# Design review: a nanobody against a pentapeptide repeat protein

## The starting design and how it sits

The target is a pentapeptide repeat-containing protein from Actinomycetota, possibly a single domain of it, and the binder is a 120-residue nanobody. All structures and effects on binding described here are computed, and none has been tested by experiment.

Target sequence: MRSYKLLAVTAAGLLALSGCATAGSDTPNAQEGSVVNGCKIQPNTDCKGAKLAGADLHDANLSGANLEGADLTGTNLMSSNLTNANLSGAKVWYTDLQSADLTGAKTTGAEFANANLIHATCPDGSEAVNSQCPNV

Starting nanobody: QVQLVESGGGLVQPGGSLRLSCAASGFTFSQYFMSWVRQAPGEGFEWVSSIAWDGFTLDGDSAKGRFTTSRDDAKNTLYLQMSNLQPEDTGVYYCATSRYVMAIGSFESWGQGTQVTVSS

The predicted pose of the binder on its target:
Amino acid sequence: MRSYKLLAVTAAGLLALSGCATAGSDTPNAQEGSVVNGCKIQPNTDCKGAKLAGADLHDANLSGANLEGADLTGTNLMSSNLTNANLSGAKVWYTDLQSADLTGAKTTGAEFANANLIHATCPDGSEAVNSQCPNV
Amino acid sequence: QVQLVESGGGLVQPGGSLRLSCAASGFTFSQYFMSWVRQAPGEGFEWVSSIAWDGFTLDGDSAKGRFTTSRDDAKNTLYLQMSNLQPEDTGVYYCATSRYVMAIGSFESWGQGTQVTVSS
Repeated sequence: MRSYKLLAVTAAGLLALSGCATAGSDTPNAQEGSVVNGCKIQPNTDCKGAKLAGADLHDANLSGANLEGADLTGTNLMSSNLTNANLSGAKVWYTDLQSADLTGAKTTGAEFANANLIHATCPDGSEAVNSQCPNV
Repeated sequence: QVQLVESGGGLVQPGGSLRLSCAASGFTFSQYFMSWVRQAPGEGFEWVSSIAWDGFTLDGDSAKGRFTTSRDDAKNTLYLQMSNLQPEDTGVYYCATSRYVMAIGSFESWGQGTQVTVSS
């Protein structure tokens, strides 16, 4: 068993990462400083190759984070701060990036497939059009 | 109104199989992620699996190698085929749905659950 089975279980309202924060309809910064599969959720964190598939990281501050080669399949990154993050080579499949800020993010070799980019800020600072960014 | 109704649970011996169904109504089923979540007696919820609108699946550790998740958009029905069931698989199995989140996050609606009991 891995602790992130518990994260999947808590998707029904018992989120392990929300234990220190208000668990109501909004949980701003609930993931701040928490550890998800060895990735500490904070600015400038080194989470190269992190296995974050299915994780709930909405509203997370990952500015400047190294997410090179990370698996973000099905990850909830809605309204997250990914400014200047390194997403090179990351697997961004079915990832929810609605309203996320990707300004300055490195996306070389990243695989964006079926990602939700509605209202996201693209790496070049433009707003996504039709859930797509020009550099992804 | 959104409605999710699970069925197919029951009593089964270790090593046995069950197929769960979730009948959905009140939303555009073909546009939503669908998920299975379970709760063992006295435990919190455990995510089992999710399936996207195009059939792509993401399985939790408990489901890998033993459970198969599928959907039939014509029948608005989600399925979970479970095999090689063990006592630790005992629990209430819930169907849940979300427009934007596949595996983790805020599920928008839940069913009432169906009981699966695996006992020797």

Residues are numbered sequentially along each chain, not by an antibody scheme.

The nanobody gathers around target Tyr94. Binder Phe33 in CDR1, Ala52, Trp53, Asp54 and Phe56 in CDR2, and Met102 in CDR3 all lie against it, and Asp54 also forms a hydrogen bond with it. CDR3 extends over the target loops that carry Gly54, Gly74, Asn76 and Asn116, while the framework meets Lys5 and Ala12 near the target's N-terminus. This design is the first lead, and each variant is built on and compared with the current lead.

## CDR2 and its neighbors around target Tyr94

The first variant combines A52P and M102V. Binder Ala52 rests against target Tyr94, and binder Met102 touches both that tyrosine and target Gly74. The variant is predicted to bind much more weakly, and it cannot be placed reliably on the target. Proline restricts the backbone, and valine is shorter than methionine and branches close to the main chain. Either could disturb the fit around the tyrosine.

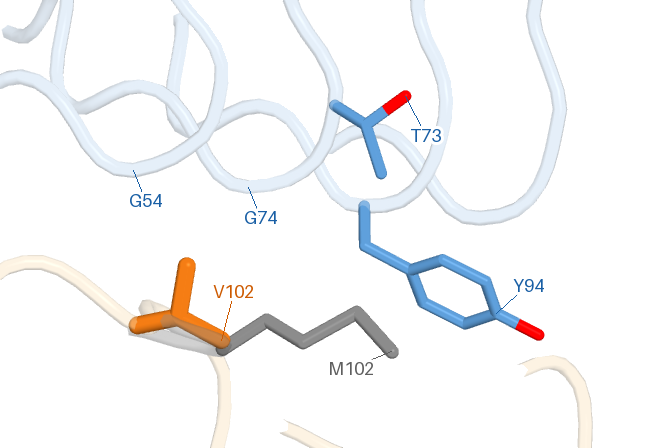
M102V beside target Gly54, Thr73, Gly74 and Tyr94, with the old side chain gray, the new one orange and target residues blue, as in all close-ups. Here and below, any dashes link polar atoms that lie close in one sampled model; the discussion ignores those that don't recur across predictions.

D54L and F107L come next. Binder Asp54 makes the hydrogen bond to target Tyr94, whereas binder Phe107 has no consistent partner on the target. The result is a far poorer predicted binder with no well-defined binding mode. Leucine's side chain cannot form hydrogen bonds, which makes D54L the likelier cause, although the pair does not separate the two edits.

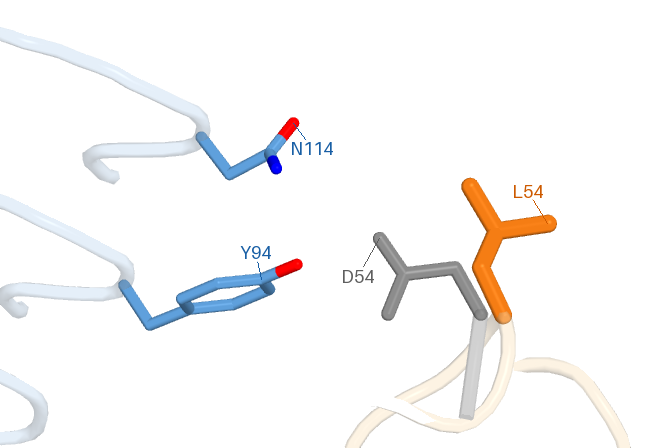
D54L near target Tyr94 and Asn114, with the variant laid onto the earlier design's pose.

Another variant pairs D54N, at the same hydrogen-bonding position, with G105K, where the binder's glycine grazes target Asp56 and Asn76. Together they are predicted to destabilize the complex greatly, leaving its geometry uncertain. Asparagine keeps aspartate's size but loses its charge, and lysine puts a long, charged side chain where there was none. Either or both may be responsible.

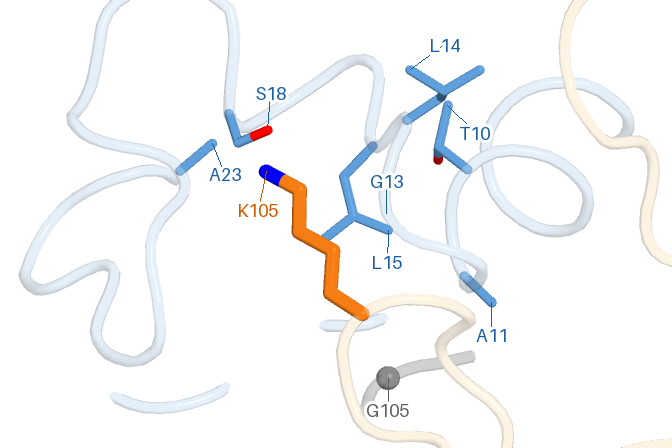
G105K overlaid on the earlier design's pose, with target residues including Thr10, Ala11, Leu14 and Leu15.

F33L and L58Y alter two hydrophobic contacts, binder Phe33 on target Tyr94 and binder Leu58 on target Ala53. This variant is predicted to bind much worse, and its contacts cannot be assigned with confidence. It may miss the aromatic ring at position 33, lack room for one at position 58, or both.

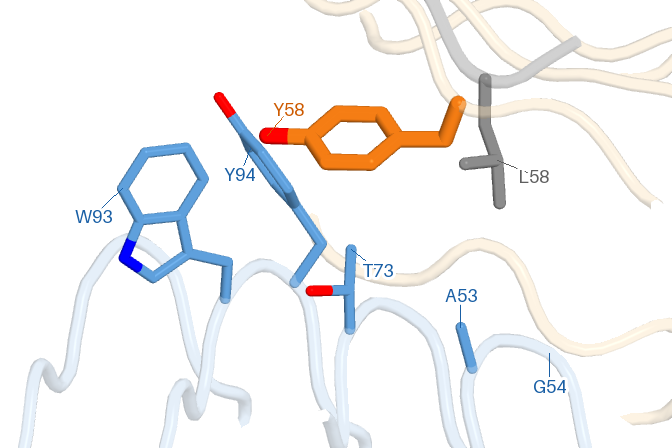
L58Y with target Ala53, Gly54, Thr73, Trp93 and Tyr94.

W53Y comes with A103E. In the current lead, binder Trp53 lies against target Tyr94 and Asn114, and binder Ala103 against target Gly54. The pair yields a much poorer predicted binder that finds no dependable placement. Tyrosine offers less surface than tryptophan, and glutamate adds bulk and negative charge near target Asp56, so both are plausible causes. The starting design remains the current lead.

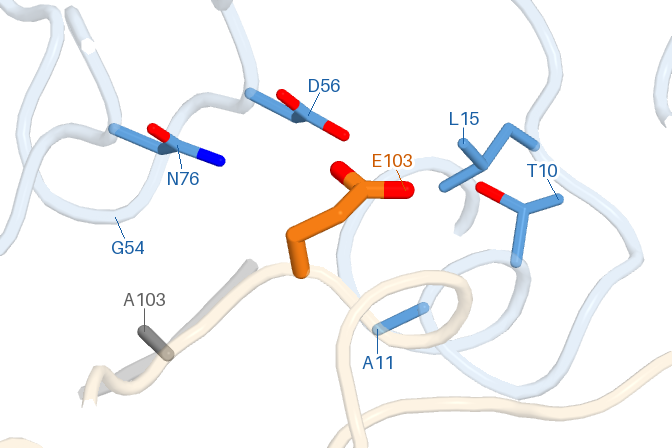
A103E superimposed on the earlier design's pose, with target residues including Gly54, Asp56 and Asn76.

## The target loop from Ala53 to Asp56

I104S replaces a CDR3 isoleucine that only brushes target Gly54 and Asp56. The variant is predicted to bind much more tightly and becomes the current lead. The nanobody shifts, and its Ser104 forms hydrogen bonds with the backbone of both target residues. A small polar side chain probably suits this exposed stretch of main chain better than a bulky hydrocarbon that cannot satisfy its polar groups.

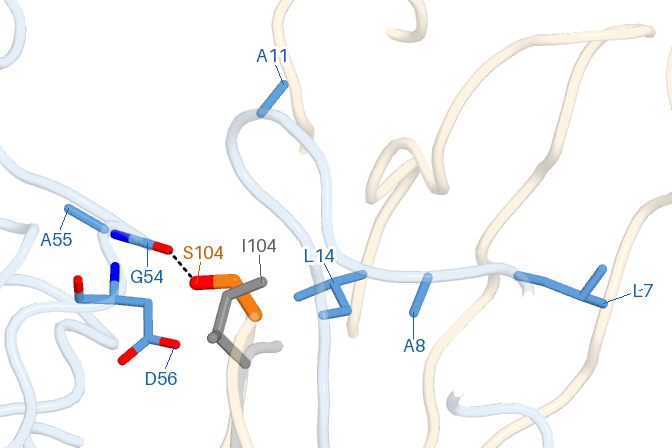
I104S with target Gly54, Ala55 and Asp56 and N-terminal residues including Leu7 and Leu14.

S104L then exchanges that serine, bonded to the target backbone, for leucine. It is predicted to bind worse, so serine stays. In the altered pose, binder Leu104 makes only glancing contact with target Gly54 and Asp56, much as isoleucine did. Binder Ser106 gains a hydrogen bond to target Asn76, but this apparently does not make up for the serine lost at position 104.

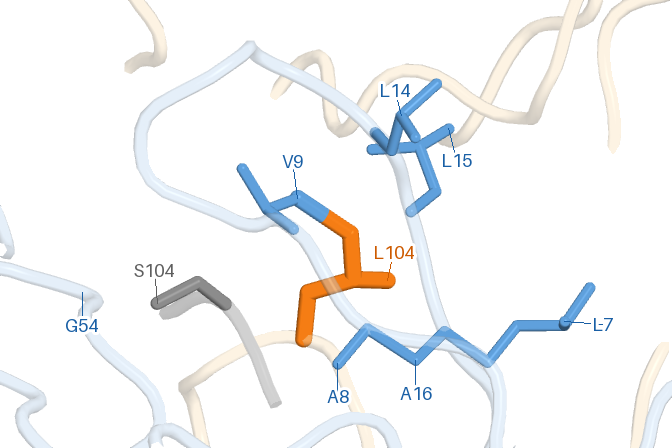
S104L with target Gly54 and N-terminal residues including Leu7, Val9, Leu14 and Leu15.

L58H changes the CDR2 leucine that now sits against target Ala53 and Thr73. This single edit is predicted to destabilize the complex severely, and no clear binding mode remains. Leucine can nestle against the methyl groups of alanine and threonine, and a flat, polar histidine ring is probably a poor match for that small patch.

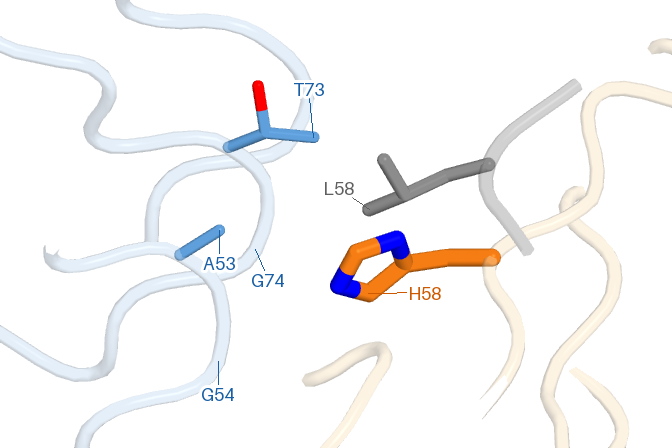
L58H with target Ala53, Gly54, Thr73 and Gly74.

## Contacts with target Gly74, Asn76 and Tyr94

M102L edits the binder methionine that spans target Gly74 and Tyr94. The variant is predicted to bind more weakly. Leucine still reaches both residues, but the pose moves and binder Ser104 loses its hydrogen bond to the backbone of target Asp56. The flexible, unbranched methionine may settle into this space in a way that a branched side chain of similar size cannot.

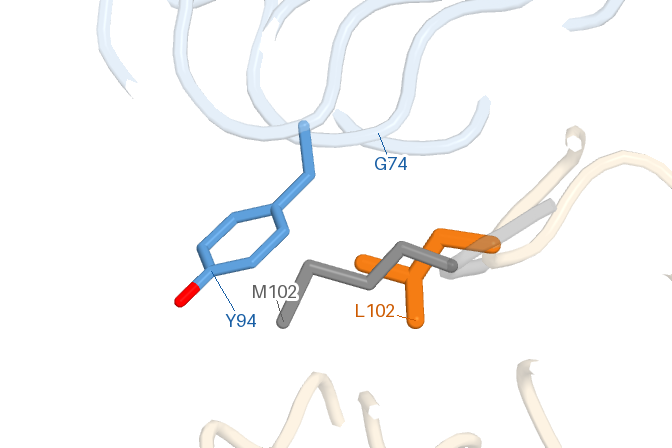
M102L beside target Gly74 and Tyr94.

V101G removes a binder side chain that lightly touches target Asn76 and Asp96. It gives a better predicted binder, and the current lead now carries I104S and V101G. Binder Gly101 keeps a faint contact with target Asp96, and a change of pose brings binder Ala103 against target Asn76. Binder Ser104 loses both hydrogen bonds to the target backbone, so the contacts alone do not explain the gain. Glycine may let CDR3 adopt a less strained shape.

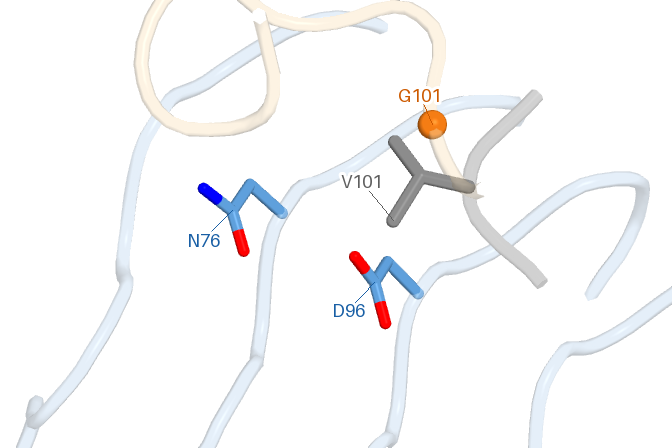
V101G beside target Asn76 and Asp96.

D54A trims the binder aspartate that lies against target Tyr94 and hydrogen bonds to it. The variant is predicted to bind far worse, with no trustworthy position on the target. Because this edit comes alone, the loss traces to position 54. The carboxylate probably matters through its bond to the tyrosine, and it may also help shape the CDR2 turn.

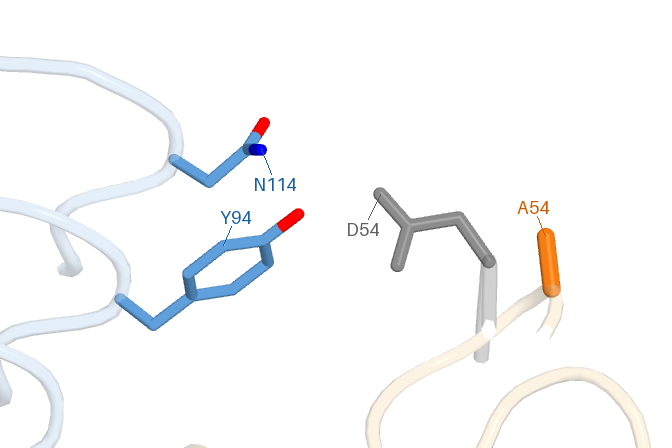
D54A near target Tyr94 and Asn114, with the variant placed on the earlier design's pose.

## CDR3 against target Gly54

A103G and F107Q are made together. Binder Ala103 contacts target Asn76, while binder Phe107 has no lasting target contact. The pair is predicted to stabilize the complex, and both edits join the current lead. The nanobody repositions so that its Gly103 skims target Gly54 and Gly74, its Gln107 just reaches target Leu15, and the backbone of its Ser104 hydrogen bonds to the backbone of target Gly54. Losing a methyl group may let the two main chains approach, and glutamine may suit a largely unengaged position, but neither edit can be credited separately.

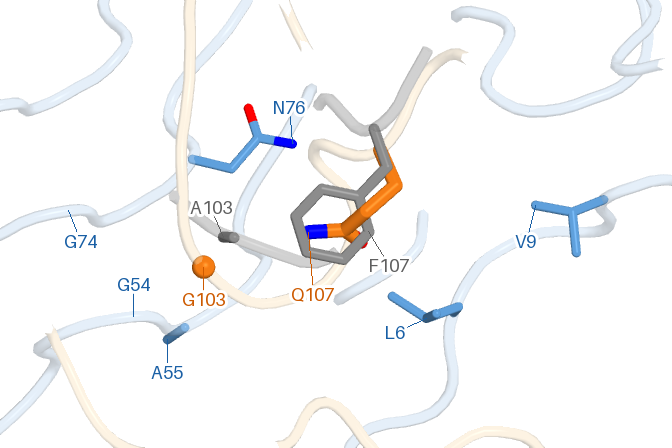
A103G and F107Q with target Leu6, Val9, Gly54, Ala55, Gly74 and Asn76.

S104L recurs in this more glycine-rich loop, where the serine's link to target Gly54 runs from backbone to backbone. Here it is predicted to bind much more weakly. The pose changes, and leucine scarcely meets target Gly54 and Asp56. Leucine has the same backbone groups as serine, so its bulk probably prevents the close approach that the bond requires.

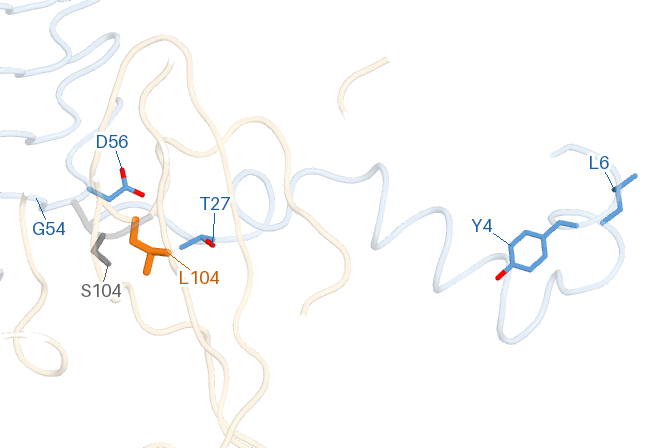
S104L with target Tyr4, Leu6, Thr27, Gly54 and Asp56.

## The target surface around Trp93, Tyr94 and Asp96

F56V and M102T change two binder residues that share target Tyr94. Phe56 also covers target Thr73 and Trp93, and Met102 also reaches target Gly74. The outcome is a far poorer predicted binder whose placement is unresolved. Both replacements are short and branched near the backbone, and they probably leave the target's aromatic patch less well covered. Their separate shares are unknown.

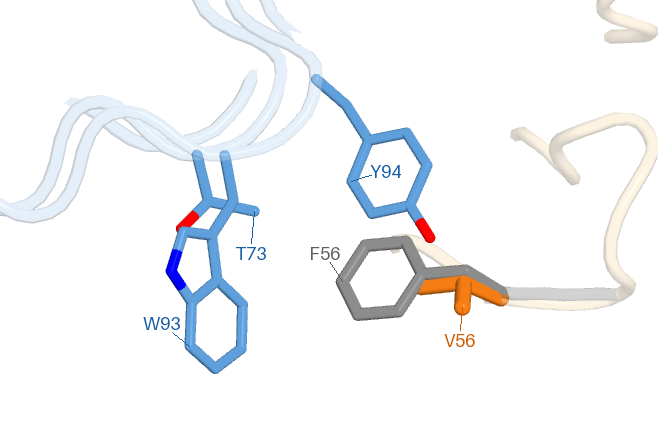
F56V laid onto the earlier design's pose, with target Thr73, Trp93 and Tyr94.

G103Y puts an aromatic ring where the binder's glycine lightly contacts target Gly54 and Gly74. It is predicted to destabilize the complex greatly. The new tyrosine does lie against target Gly54, Asn76 and Asp96, with a hydrogen bond to Asn76, but the nanobody moves and its Tyr100 loses contact with target Asn116 and Ile118. The ring seems to gain local contacts at the expense of how the rest of CDR3 sits.

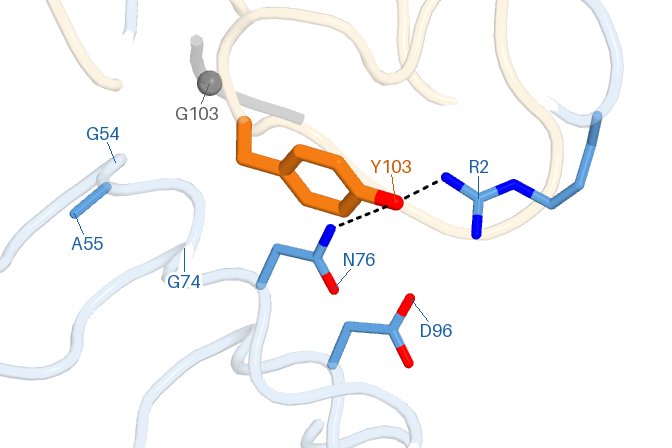
G103Y with target Arg2, Gly54, Ala55, Gly74, Asn76 and Asp96.

D54E lengthens the binder's hydrogen-bond partner for target Tyr94 by one methylene group. The variant is predicted to bind much worse. In the shifted pose, binder Glu54 has no stable target contact, and binder Met102 no longer rests on target Gly74. Since the charge is unchanged, the position appears to depend on aspartate's particular reach and geometry.

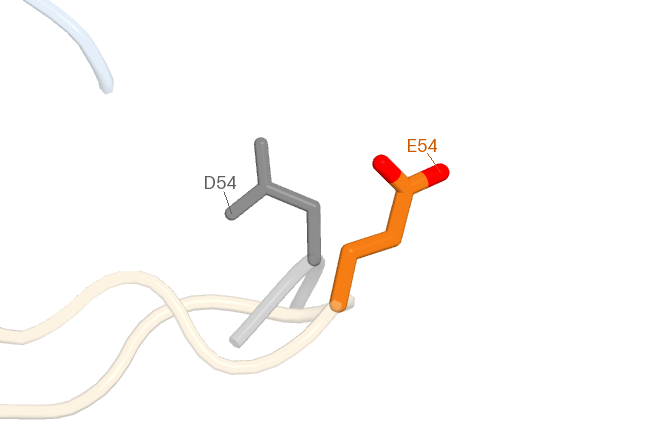
D54E with the old binder laid onto the new pose and no target residue near enough to draw.

A52G removes the binder methyl group that touches target Tyr94. This variant is predicted to bind far more weakly, and no reliable arrangement of the complex emerges. The methyl may fill a small space beside the ring, and glycine may also loosen CDR2.

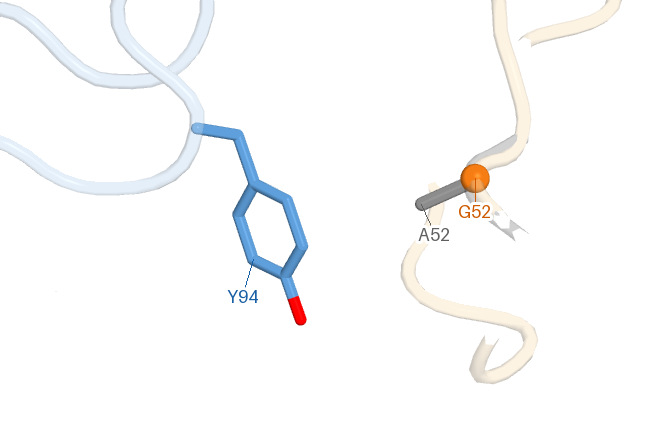
A52G beside target Tyr94, with the variant overlaid on the earlier design's pose.

F56E is paired with E108G. Binder Phe56 lies across target Thr73, Trp93 and Tyr94, while binder Glu108 has no regular contact with the target. The pair makes a much poorer predicted binder, without a settled pose. A carboxylate facing two aromatic side chains is the likelier cause, though an effect of the glycine on CDR3 cannot be excluded.

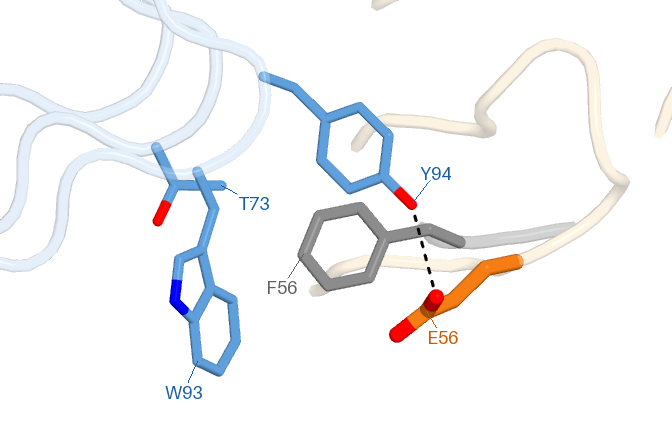
F56E with target Thr73, Trp93 and Tyr94.

## The whole interface

The best design overall carries V101G, A103G, I104S and F107Q, all in CDR3. It is predicted to bind much more tightly than the starting design, and its interface is modeled with confidence.

Final nanobody: QVQLVESGGGLVQPGGSLRLSCAASGFTFSQYFMSWVRQAPGEGFEWVSSIAWDGFTLDGDSAKGRFTTSRDDAKNTLYLQMSNLQPEDTGVYYCATSRYGMGSGSQESWGQGTQVTVSS

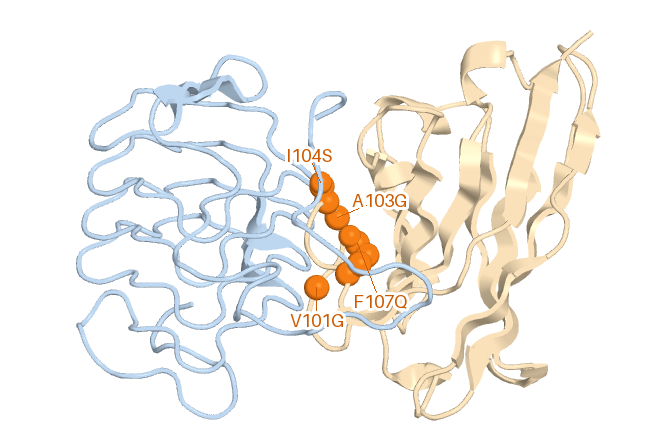
The whole final complex, with the target pale blue, the binder pale orange and the side chains that differ from the start shown as orange spheres.

## What this target wants from a binder

The predictions favor a close fit around target Tyr94, supplied by binder Phe33, Ala52, Asp54, Phe56 and Met102. Single edits support alanine over glycine at 52, aspartate over alanine or glutamate at 54, and methionine over leucine at 102. The case for aromatic rings at 33 and 56 rests on their contacts and on paired edits, as does the case for binder Trp53, which lies against target Asn114.

Around this core, the models favor a hydrophobic leucine at binder position 58 against target Ala53 and Thr73, and they keep binder Tyr100 on target Asn116 and Ile118. Framework Phe45, Trp47 and Trp110 meet target Leu6, Gly54 and Leu15, respectively, although no edit probes them.

In CDR3, the predictions favor small residues that can bring the backbone close to target Gly54: glycine at 101, serine at 104, and glycine at 103 together with glutamine at 107. They argue against a bulky ring at 103, a branched hydrophobic side chain at 104, histidine at 58, and even conservative swaps at 52, 54 and 102.